# Tuning a minibinder against the molybdopterin synthase sulfur carrier subunit

A phenylalanine stands out on the target, the molybdopterin synthase sulfur carrier subunit, offering an aromatic ring beside a patch of aliphatic side chains.

Target sequence: MTSIPKPPQGQFRVLYFAGASSFTGKDEEAWPAPLHLSKLFAELESKYPGIQAKILDSCLVTLNLDYVDVPDAGDANGPVIQEADEVAIIPPVSSG

Starting 89-residue minibinder: SLSLEERAKKAFARAAVILRRFAKSEENDDPEVVARAFAEMRRILLSGGFEEVRLEVNYEGDPYAKVIAKYRVGGREVEFELEERLKRR

A model of the two together, with the target as the first chain:
């Protein structure tokens, strides 16, 4: 029997666009799953101090290509990011 | 039922991921690959409410691809822009 399954990753990917890539120094990164979406910004701030004020306050977030509103940290109503999910942090430049 | 702002944000976010996937493709300098990726992004952005869409690619120097998309609300123009460095083969 040759079934040596790949170990469960237990992780999801975060894609960093534009200024988020510059701030973190990375285009993408693996993070432990599961993680409630409402906790994502706090976890990012913990690893990359200053990212919330500089990047996350004005960014777009997608979960598996779907635009999502990131819930407040105490809000349990948002989605849970699962293993193999893809989250994109997209700080667009917008001007009026 | 989504507002124009929400539709536009959703469309731009999806186009941004397509741009990233294109930029990281080893085939990003194949004219047919460029045409398909750009057509897909344009379709998504226009259907999301953007009125003007500009897509650029430059293979010289530090190669990049860029999307610029604009819509109007209440007489104001709102512009979204994203640039991705192209992976070199």
């Amino acid at each position: 029997m040759t079934s040596i399954p790949k170990p469960p990753q237990g992780q999801f990917r975060v894609l960093y666009f534009a200024g988020a890539s510059s701030f973190t120094g990375k285009d993408e990164e693996a993070w432990p799953a599961p993680l409630h979406l409402s906790k994502l910004f706090a976890e990012l701030e913990s690893k990359y101090p200053g990212i919330q004020a500089k990047i996350l306050d004005s960014c777009l977030v997608t979960l598996n290509l779907d635009y999502v509103d990131v819930p407040d940290a105490g809000d349990a109503n948002g989605p849970v990011i699962q293993e193999a999910d893809e989250v994109a942090i997209i700080p667009p430049v917008s001007s009026g | 039922s989504l507002s124009l702002e929400e539709r536009a944000k959703k469309a731009f976010a999806r186009a941004a991921v397509i741009l990233r996937r294109f930029a990281k493709s080893e085939e990003n300098d194949d004219p047919e690959v460029v045409a398909r990726a750009f057509a897909e992004m344009r379709r998504i952005l226009l259907s999301g409410g953007f009125e003007e869409v500009r897509l650029e690619v430059n293979y010289e120097g530090d190669p990049y691809a860029k999307v610029i998309a604009k819509y109007r609300v209440g007489g104001r123009e709102v512009e979204f822009e994203l640039e991705e460095r192209l992976k070199r083969r």

All structures and binding outcomes here come from computation rather than experiment.

That ring is target Phe17. The binder lays helix 1 across it and target Leu60, Leu65 and Ile90, while strand 3 pairs with the target's C-terminal tail. Each variant is made from the current lead, initially the starting design. Target residues are always labelled as such; the rest belong to the binder.

## 1. Glu79 to Thr, Phe80 to Tyr

Glu79 makes a backbone hydrogen bond with target Ser95, and Phe80 rests against target Pro92 and Ser94. This variant should bind about as avidly as the current lead, which stays.

Those contacts persist, and Arg76 reaches target Gly96. Backbone pairing and an aromatic ring both survive, probably explaining the tie.

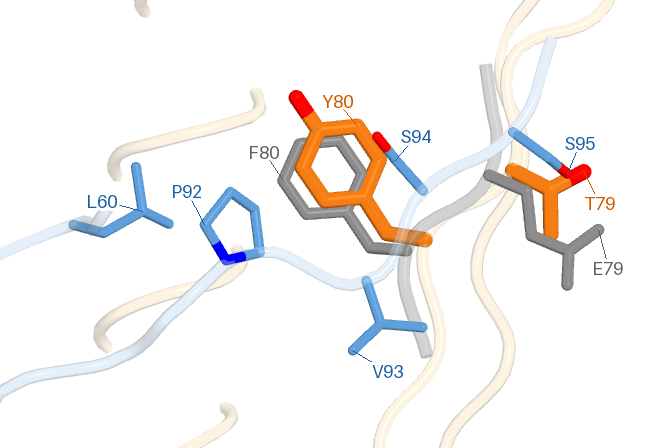
Phe80 to Tyr and Glu79 to Thr, with old side chains gray, new ones orange, and target Leu60 and Pro92 through Ser95 blue. The close-ups each come from a single predicted structure, whose polar contacts are dashed; a bond that most other predictions lack is treated as absent in the text.

## 2. Phe12 to Leu, Glu84 to Leu

Phe12 has no steady target contact, while Glu84 touches target Phe17. The predicted grip is far looser than before.

No reliable pose emerges, so the blame cannot be divided between the mutations.

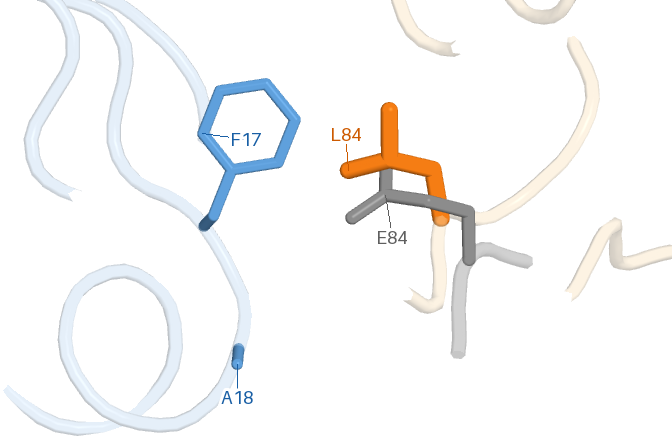
Glu84 to Leu beside target Phe17 and Ala18.

## 3. Arg14 to Glu, Arg20 to Glu

Arg14 grazes target Leu65. Arg20 lies against target Phe17 and hydrogen-bonds to the backbone of target Tyr16 and Asp27. Modelled recognition is much poorer.

The binder's placement is uncertain. Glutamate cannot donate arginine's hydrogen bonds and may repel target Asp27, though position 14 could also contribute.

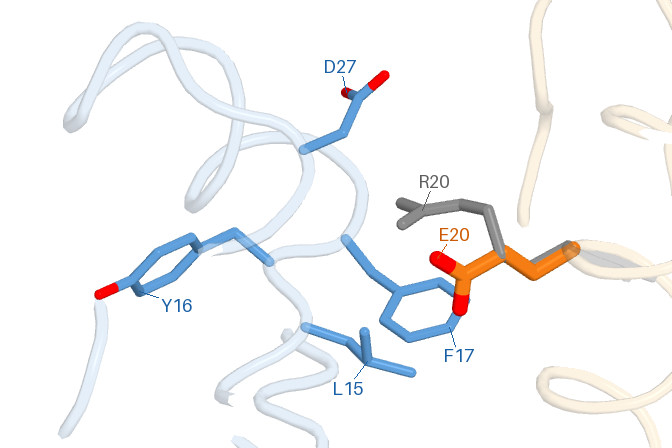
Arg20 to Glu, overlaid on the earlier pose, near target Tyr16, Phe17 and Asp27.

## 4. Lys24 to Arg, Leu82 to Ala

Lys24 forms a salt bridge with target Asp27, and Leu82 contacts target Phe17. This is a weaker predicted hit than the current lead.

There is no dependable pose. Since arginine keeps the charge, lost hydrophobic bulk at 82 seems the likelier cause.

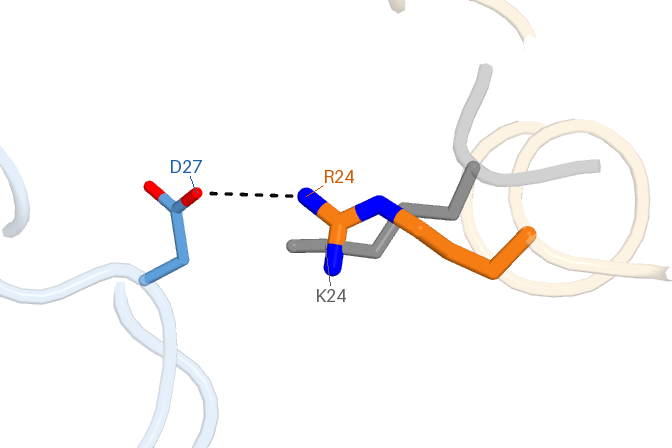
Lys24 to Arg beside target Asp27.

## 5. Glu77 to Asp, Leu82 to Ala

Glu77 brushes target Ser95 and Gly96, while Leu82 leans on target Phe17. The variant is expected to bind less avidly than the current lead.

Its pose is unresolved. Two losses sharing Ala82 suggest that leucine's bulk matters, although neither isolates it.

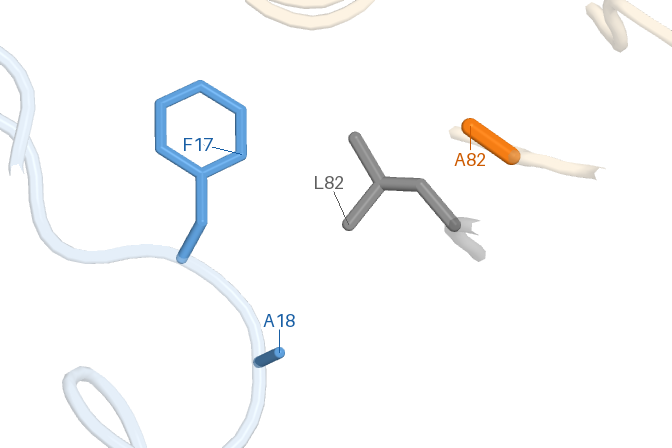
Leu82 to Ala near target Phe17 and Ala18.

## 6. Lys9 to Gly, Glu77 to Tyr

Lys9 lies against target Leu60, and Glu77 skims the target's tail. The computed grip is looser than before.

No convincing complex forms. Glycine removes the side chain and tends to destabilize helices, a plausible cost, but the tyrosine may share responsibility.

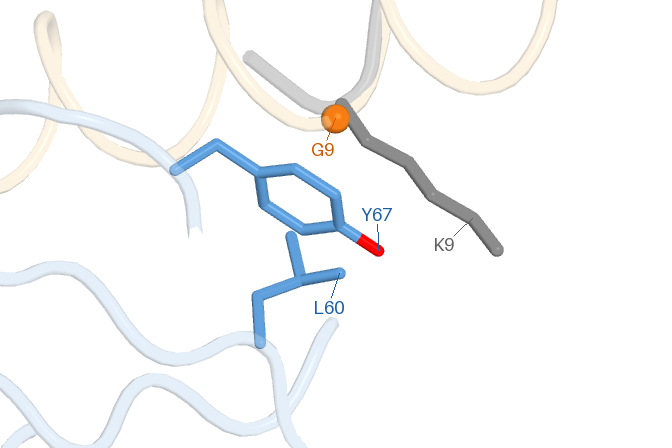
Lys9 to Gly near target Leu60 and Tyr67.

## 7. Lys10 to Arg, Glu79 to Thr

Lys10 touches target Tyr67, and Glu79 pairs with the backbone of target Ser95. Predicted recognition is better, and both mutations enter the current lead.

Both contacts remain, and Phe12 gains target Val93. Arginine's flat guanidinium may suit the tyrosine ring. Thr79 also appeared in the tied variant 1, which points toward Arg10 without proving it.

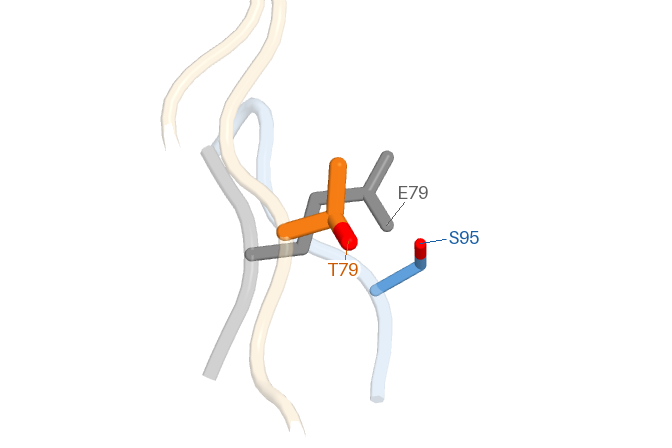
Glu79 to Thr beside target Ser95.

## 8. Val17 to Leu, Leu82 to Glu

Val17 now touches target Phe17 and Leu65, and Leu82 meets the same ring. This is a far weaker predicted hit than the current lead.

The pose is unreliable. Pressing a carboxylate against a nonpolar surface is probably costly, but this pair alone cannot separate the mutations.

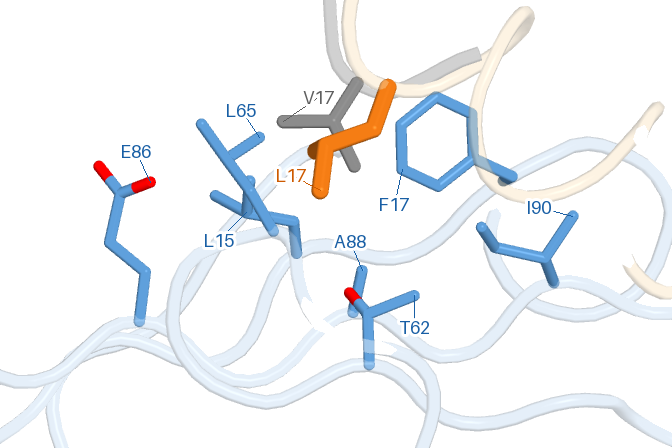
Val17 to Leu among target Phe17, Thr62, Leu65 and Ile90.

## 9. Arg20 to Lys, Val78 to Ser

Arg20 bonds to the backbone of target Tyr16 and Asp27, while Val78 only grazes target Ser94 through Gly96. The variant should bind much less avidly than the current lead.

No trustworthy pose results. Lysine keeps the charge but may be unable to reproduce arginine's spread of hydrogen bonds.

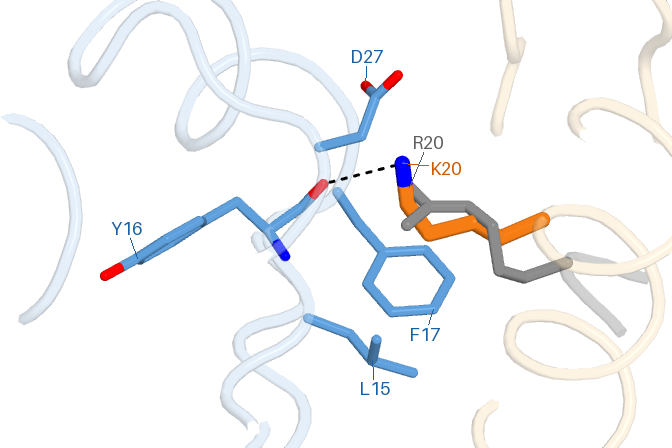
Arg20 to Lys near target Tyr16, Phe17 and Asp27.

## 10. Arg20 to Lys, Val78 to Ala

Arg20 also covers target Phe17, and Val78 sits at the fringe of the target's tail. The modelled grip is far looser than before.

Placement is again uncertain. Lys20 is the common suspect, although both variants also remove a valine that may stabilize strand 3.

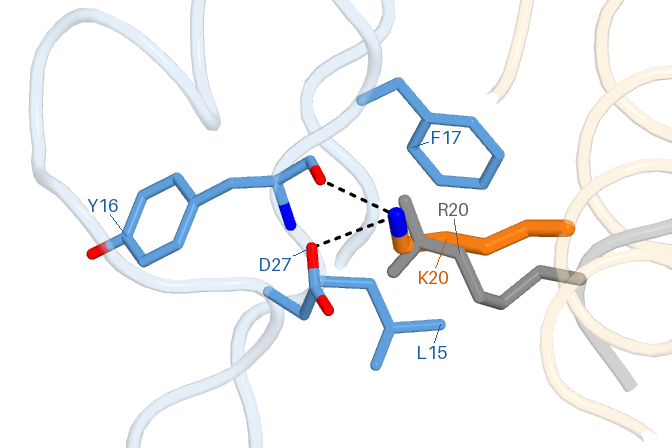
Arg20 to Lys with target Leu15, Tyr16, Phe17 and Asp27.

## 11. Val17 to Leu, Val73 to Glu

Val17 contacts target Phe17 and Leu65, while Val73, on strand 2, has no steady target partner. Predicted recognition is far better, and both mutations join the current lead.

Leu17 keeps valine's partners and adds target Thr62. Lys9 gains target Tyr67, Phe12 trades target Val93 for target Leu60 and Pro92, and Arg21 loses target Leu65 and its salt bridge to target Glu86.

Leucine probably fills the patch better, though Glu73, still without a steady contact, could help indirectly. The loss in variant 8 now looks attributable to Glu82.

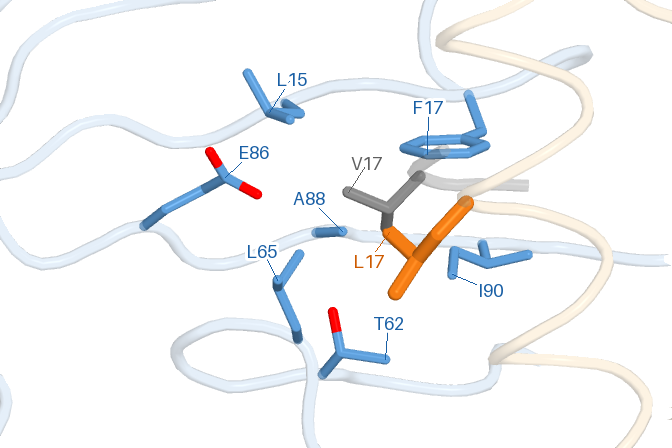
Val17 to Leu among target Phe17, Thr62, Leu65 and Glu86.

## 12. Phe12 to Val, Arg14 to Phe

Phe12 spans target Leu60 and Pro92, while Arg14 has no lasting target contact. This is a much weaker computed hit than the current lead.

No clear pose emerges. Valine may be too short for that span and favors helices less, but Phe14 confounds the comparison.

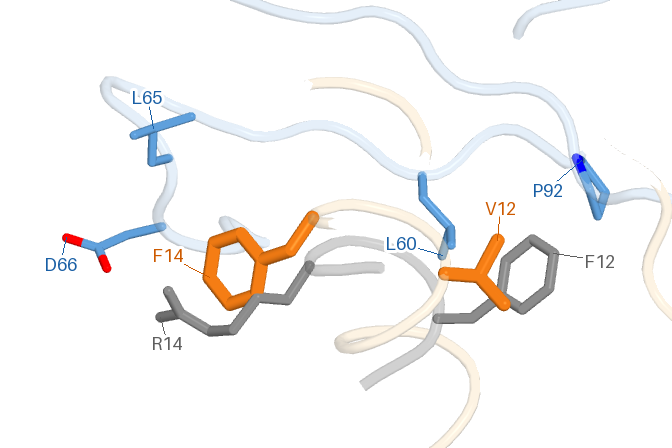
Phe12 to Val and Arg14 to Phe near target Leu60, Leu65, Asp66 and Pro92.

## 13. Arg76 to Ser, Glu81 to Tyr

Arg76 touches target Gly96, and Glu81 pairs with the backbone of target Val93. The variant is expected to bind far less avidly than the current lead.

Tyr81 keeps the pairing and adds packing against target Val93, but Ser76 disengages and Glu84 leaves target Phe17. Losing a positive charge near the target's C-terminus may contribute.

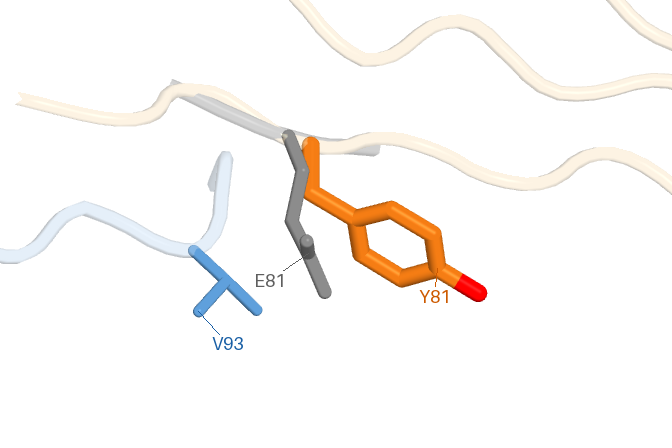
Glu81 to Tyr beside target Val93.

## 14. Arg10 to Trp, Ala13 to Met

Arg10 rests on target Tyr67, and Ala13 on target Leu60. The predicted grip is much looser than before.

The complex is poorly defined. Both replacements are bulkier and could keep helix 1 from seating closely.

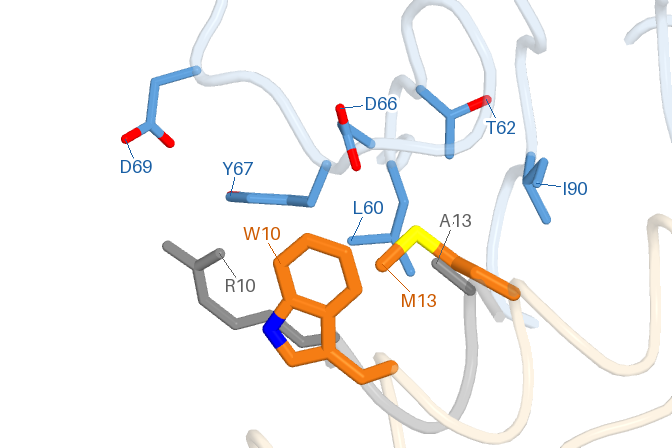
Ala13 to Met and Arg10 to Trp near target Leu60, Thr62 and Tyr67.

## 15. Leu17 to Phe, Arg20 to Trp

Leu17 contacts target Phe17, Thr62 and Leu65, while Arg20 bonds to the target's backbone. Computed recognition is far poorer.

The binder's new phenylalanine adds target Leu15, Ala88 and Ile90. Trp20 touches target Leu15, Phe17 and Asp27 but lacks the hydrogen bonds. Ala13 loses target Leu60, and Glu6 approaches the like-charged target Asp69. Extra packing apparently cannot repay these costs.

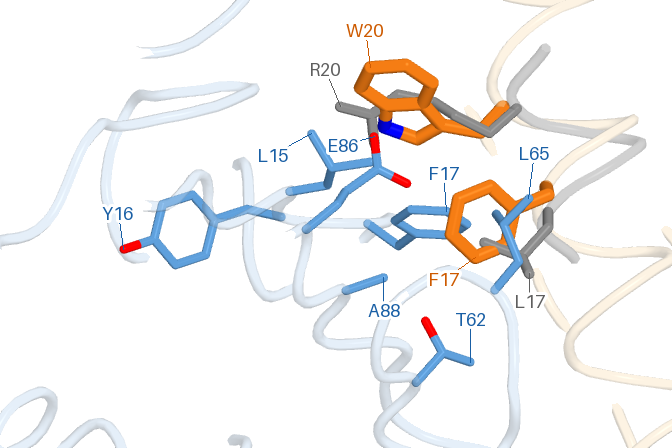
Leu17 to Phe and Arg20 to Trp among target Leu15, Phe17, Thr62 and Leu65.

## 16. Arg14 to Met, Arg76 to Glu

Arg14 has no steady target partner, while Arg76 meets target Gly96. This is a far weaker predicted hit than the current lead.

Met14 gains target Leu65, but Glu76 disengages. Leu82 swaps target Ile90 for target Phe17, and Glu84 loses its hydrogen bond to the backbone of target Ala18. As in variant 13, removing Arg76 is a plausible cause; glutamate might also repel the target's terminal carboxylate.

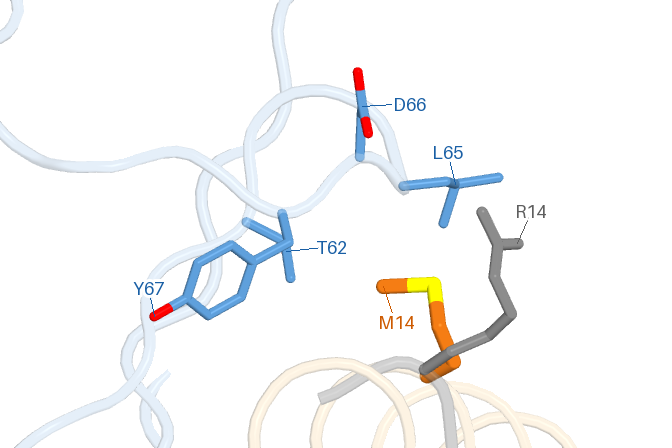
Arg14 to Met near target Thr62, Leu65, Asp66 and Tyr67.

## 17. Lys9 to Thr, Glu81 to Trp

Lys9 touches target Leu60 and Tyr67, and Glu81 pairs with target Val93. The variant should bind much less avidly than the current lead.

Trp81 retains the pairing and spreads over target Val93 through Ser95, while Thr9 keeps only target Leu60. Phe12 and Phe80 both leave target Pro92, and Phe12 also loses target Leu60. Either mutation may have disturbed this aromatic packing.

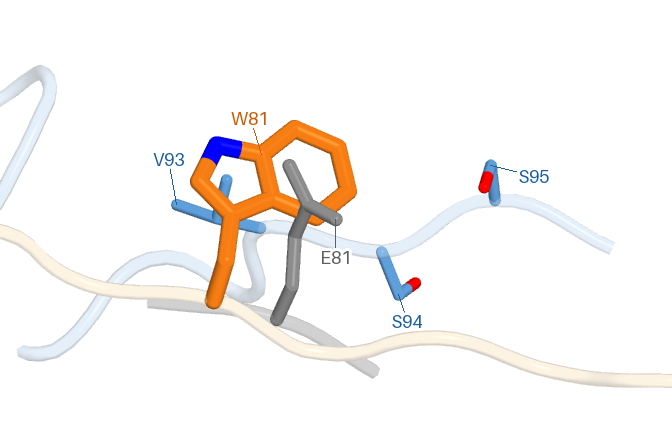
Glu81 to Trp along target Val93, Ser94 and Ser95.

## 18. Phe12 to Val, Thr79 to Val

Phe12 sits against target Leu60 and Pro92, and Thr79 pairs with target Ser95. The modelled grip is far looser than before.

No credible pose appears. Valine should still allow backbone pairing at 79, so suspicion falls on Val12, shared with variant 12.

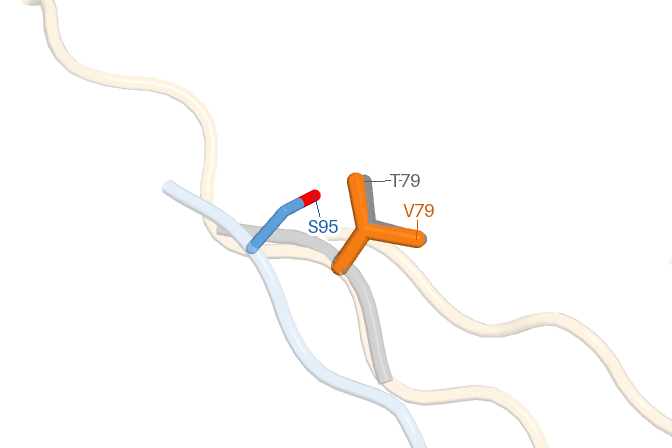
Thr79 to Val, overlaid on the earlier pose, beside target Ser95.

## 19. Ala13 to Val, Glu84 to Leu

Ala13 contacts target Leu60. Glu84 touches target Phe17 and hydrogen-bonds to the backbone of target Ala18. Predicted recognition is much poorer.

Val13 adds target Thr62, Tyr67 and Ile90, while Leu84 touches target Phe17 and Ala18 without the hydrogen bond. Phe12 loses target Leu60, Leu17 loses target Thr62, and Arg20 loses its bond to target Tyr16. Valine may wedge the helix away, although Leu84 also featured in the loss in variant 2.

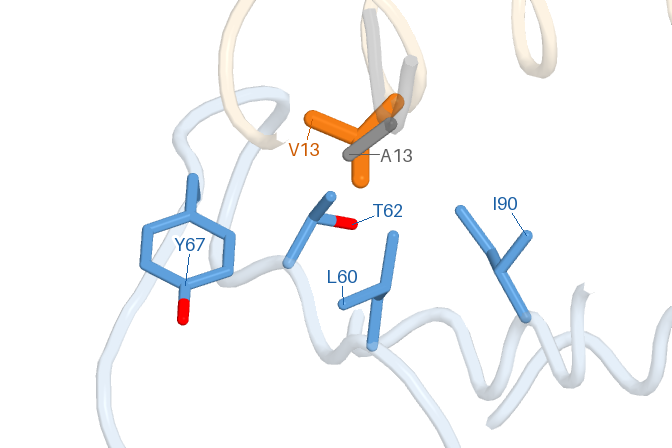
Ala13 to Val among target Leu60, Thr62, Tyr67 and Ile90.

## What this target wants from a binder

The best design is variant 11, carrying Lys10 to Arg, Val17 to Leu, Val73 to Glu and Glu79 to Thr. Its interface is confidently modelled, and its predicted binding is far better than the starting design's.

Final sequence: SLSLEERAKRAFARAALILRRFAKSEENDDPEVVARAFAEMRRILLSGGFEEVRLEVNYEGDPYAKVIAKYREGGREVTFELEERLKRR

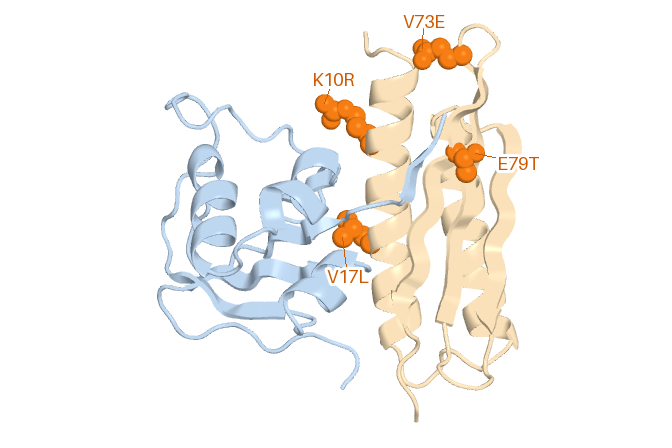
The final complex, with the target pale blue, the binder pale orange and side chains that differ from the start as orange spheres.

Because mutations came in pairs, preferences at single positions are inferences. On helix 1, the predictions favor leucine at 17 against target Phe17, Thr62 and Leu65, and arginine at 20 to bond with the target's backbone. They also favor phenylalanine at 12 across target Leu60 and Pro92, a small residue at 13, and long basic side chains at 9 and 10 beside target Tyr67.

On strand 3, they favor backbone pairing from 79 and 81, an aromatic ring at 80, leucine at 82 against target Ala18 and Ile90, arginine at 76 near the target's terminus, and glutamate at 84 to bond with target Ala18.

The predictions argue against replacing either Arg20 or Arg76, shrinking Phe12, shrinking or charging Leu82, and adding bulk at 13 or 81. Larger side chains often touch more of this target, yet predicted binding falls in the variants where those gains come at the cost of the contacts above.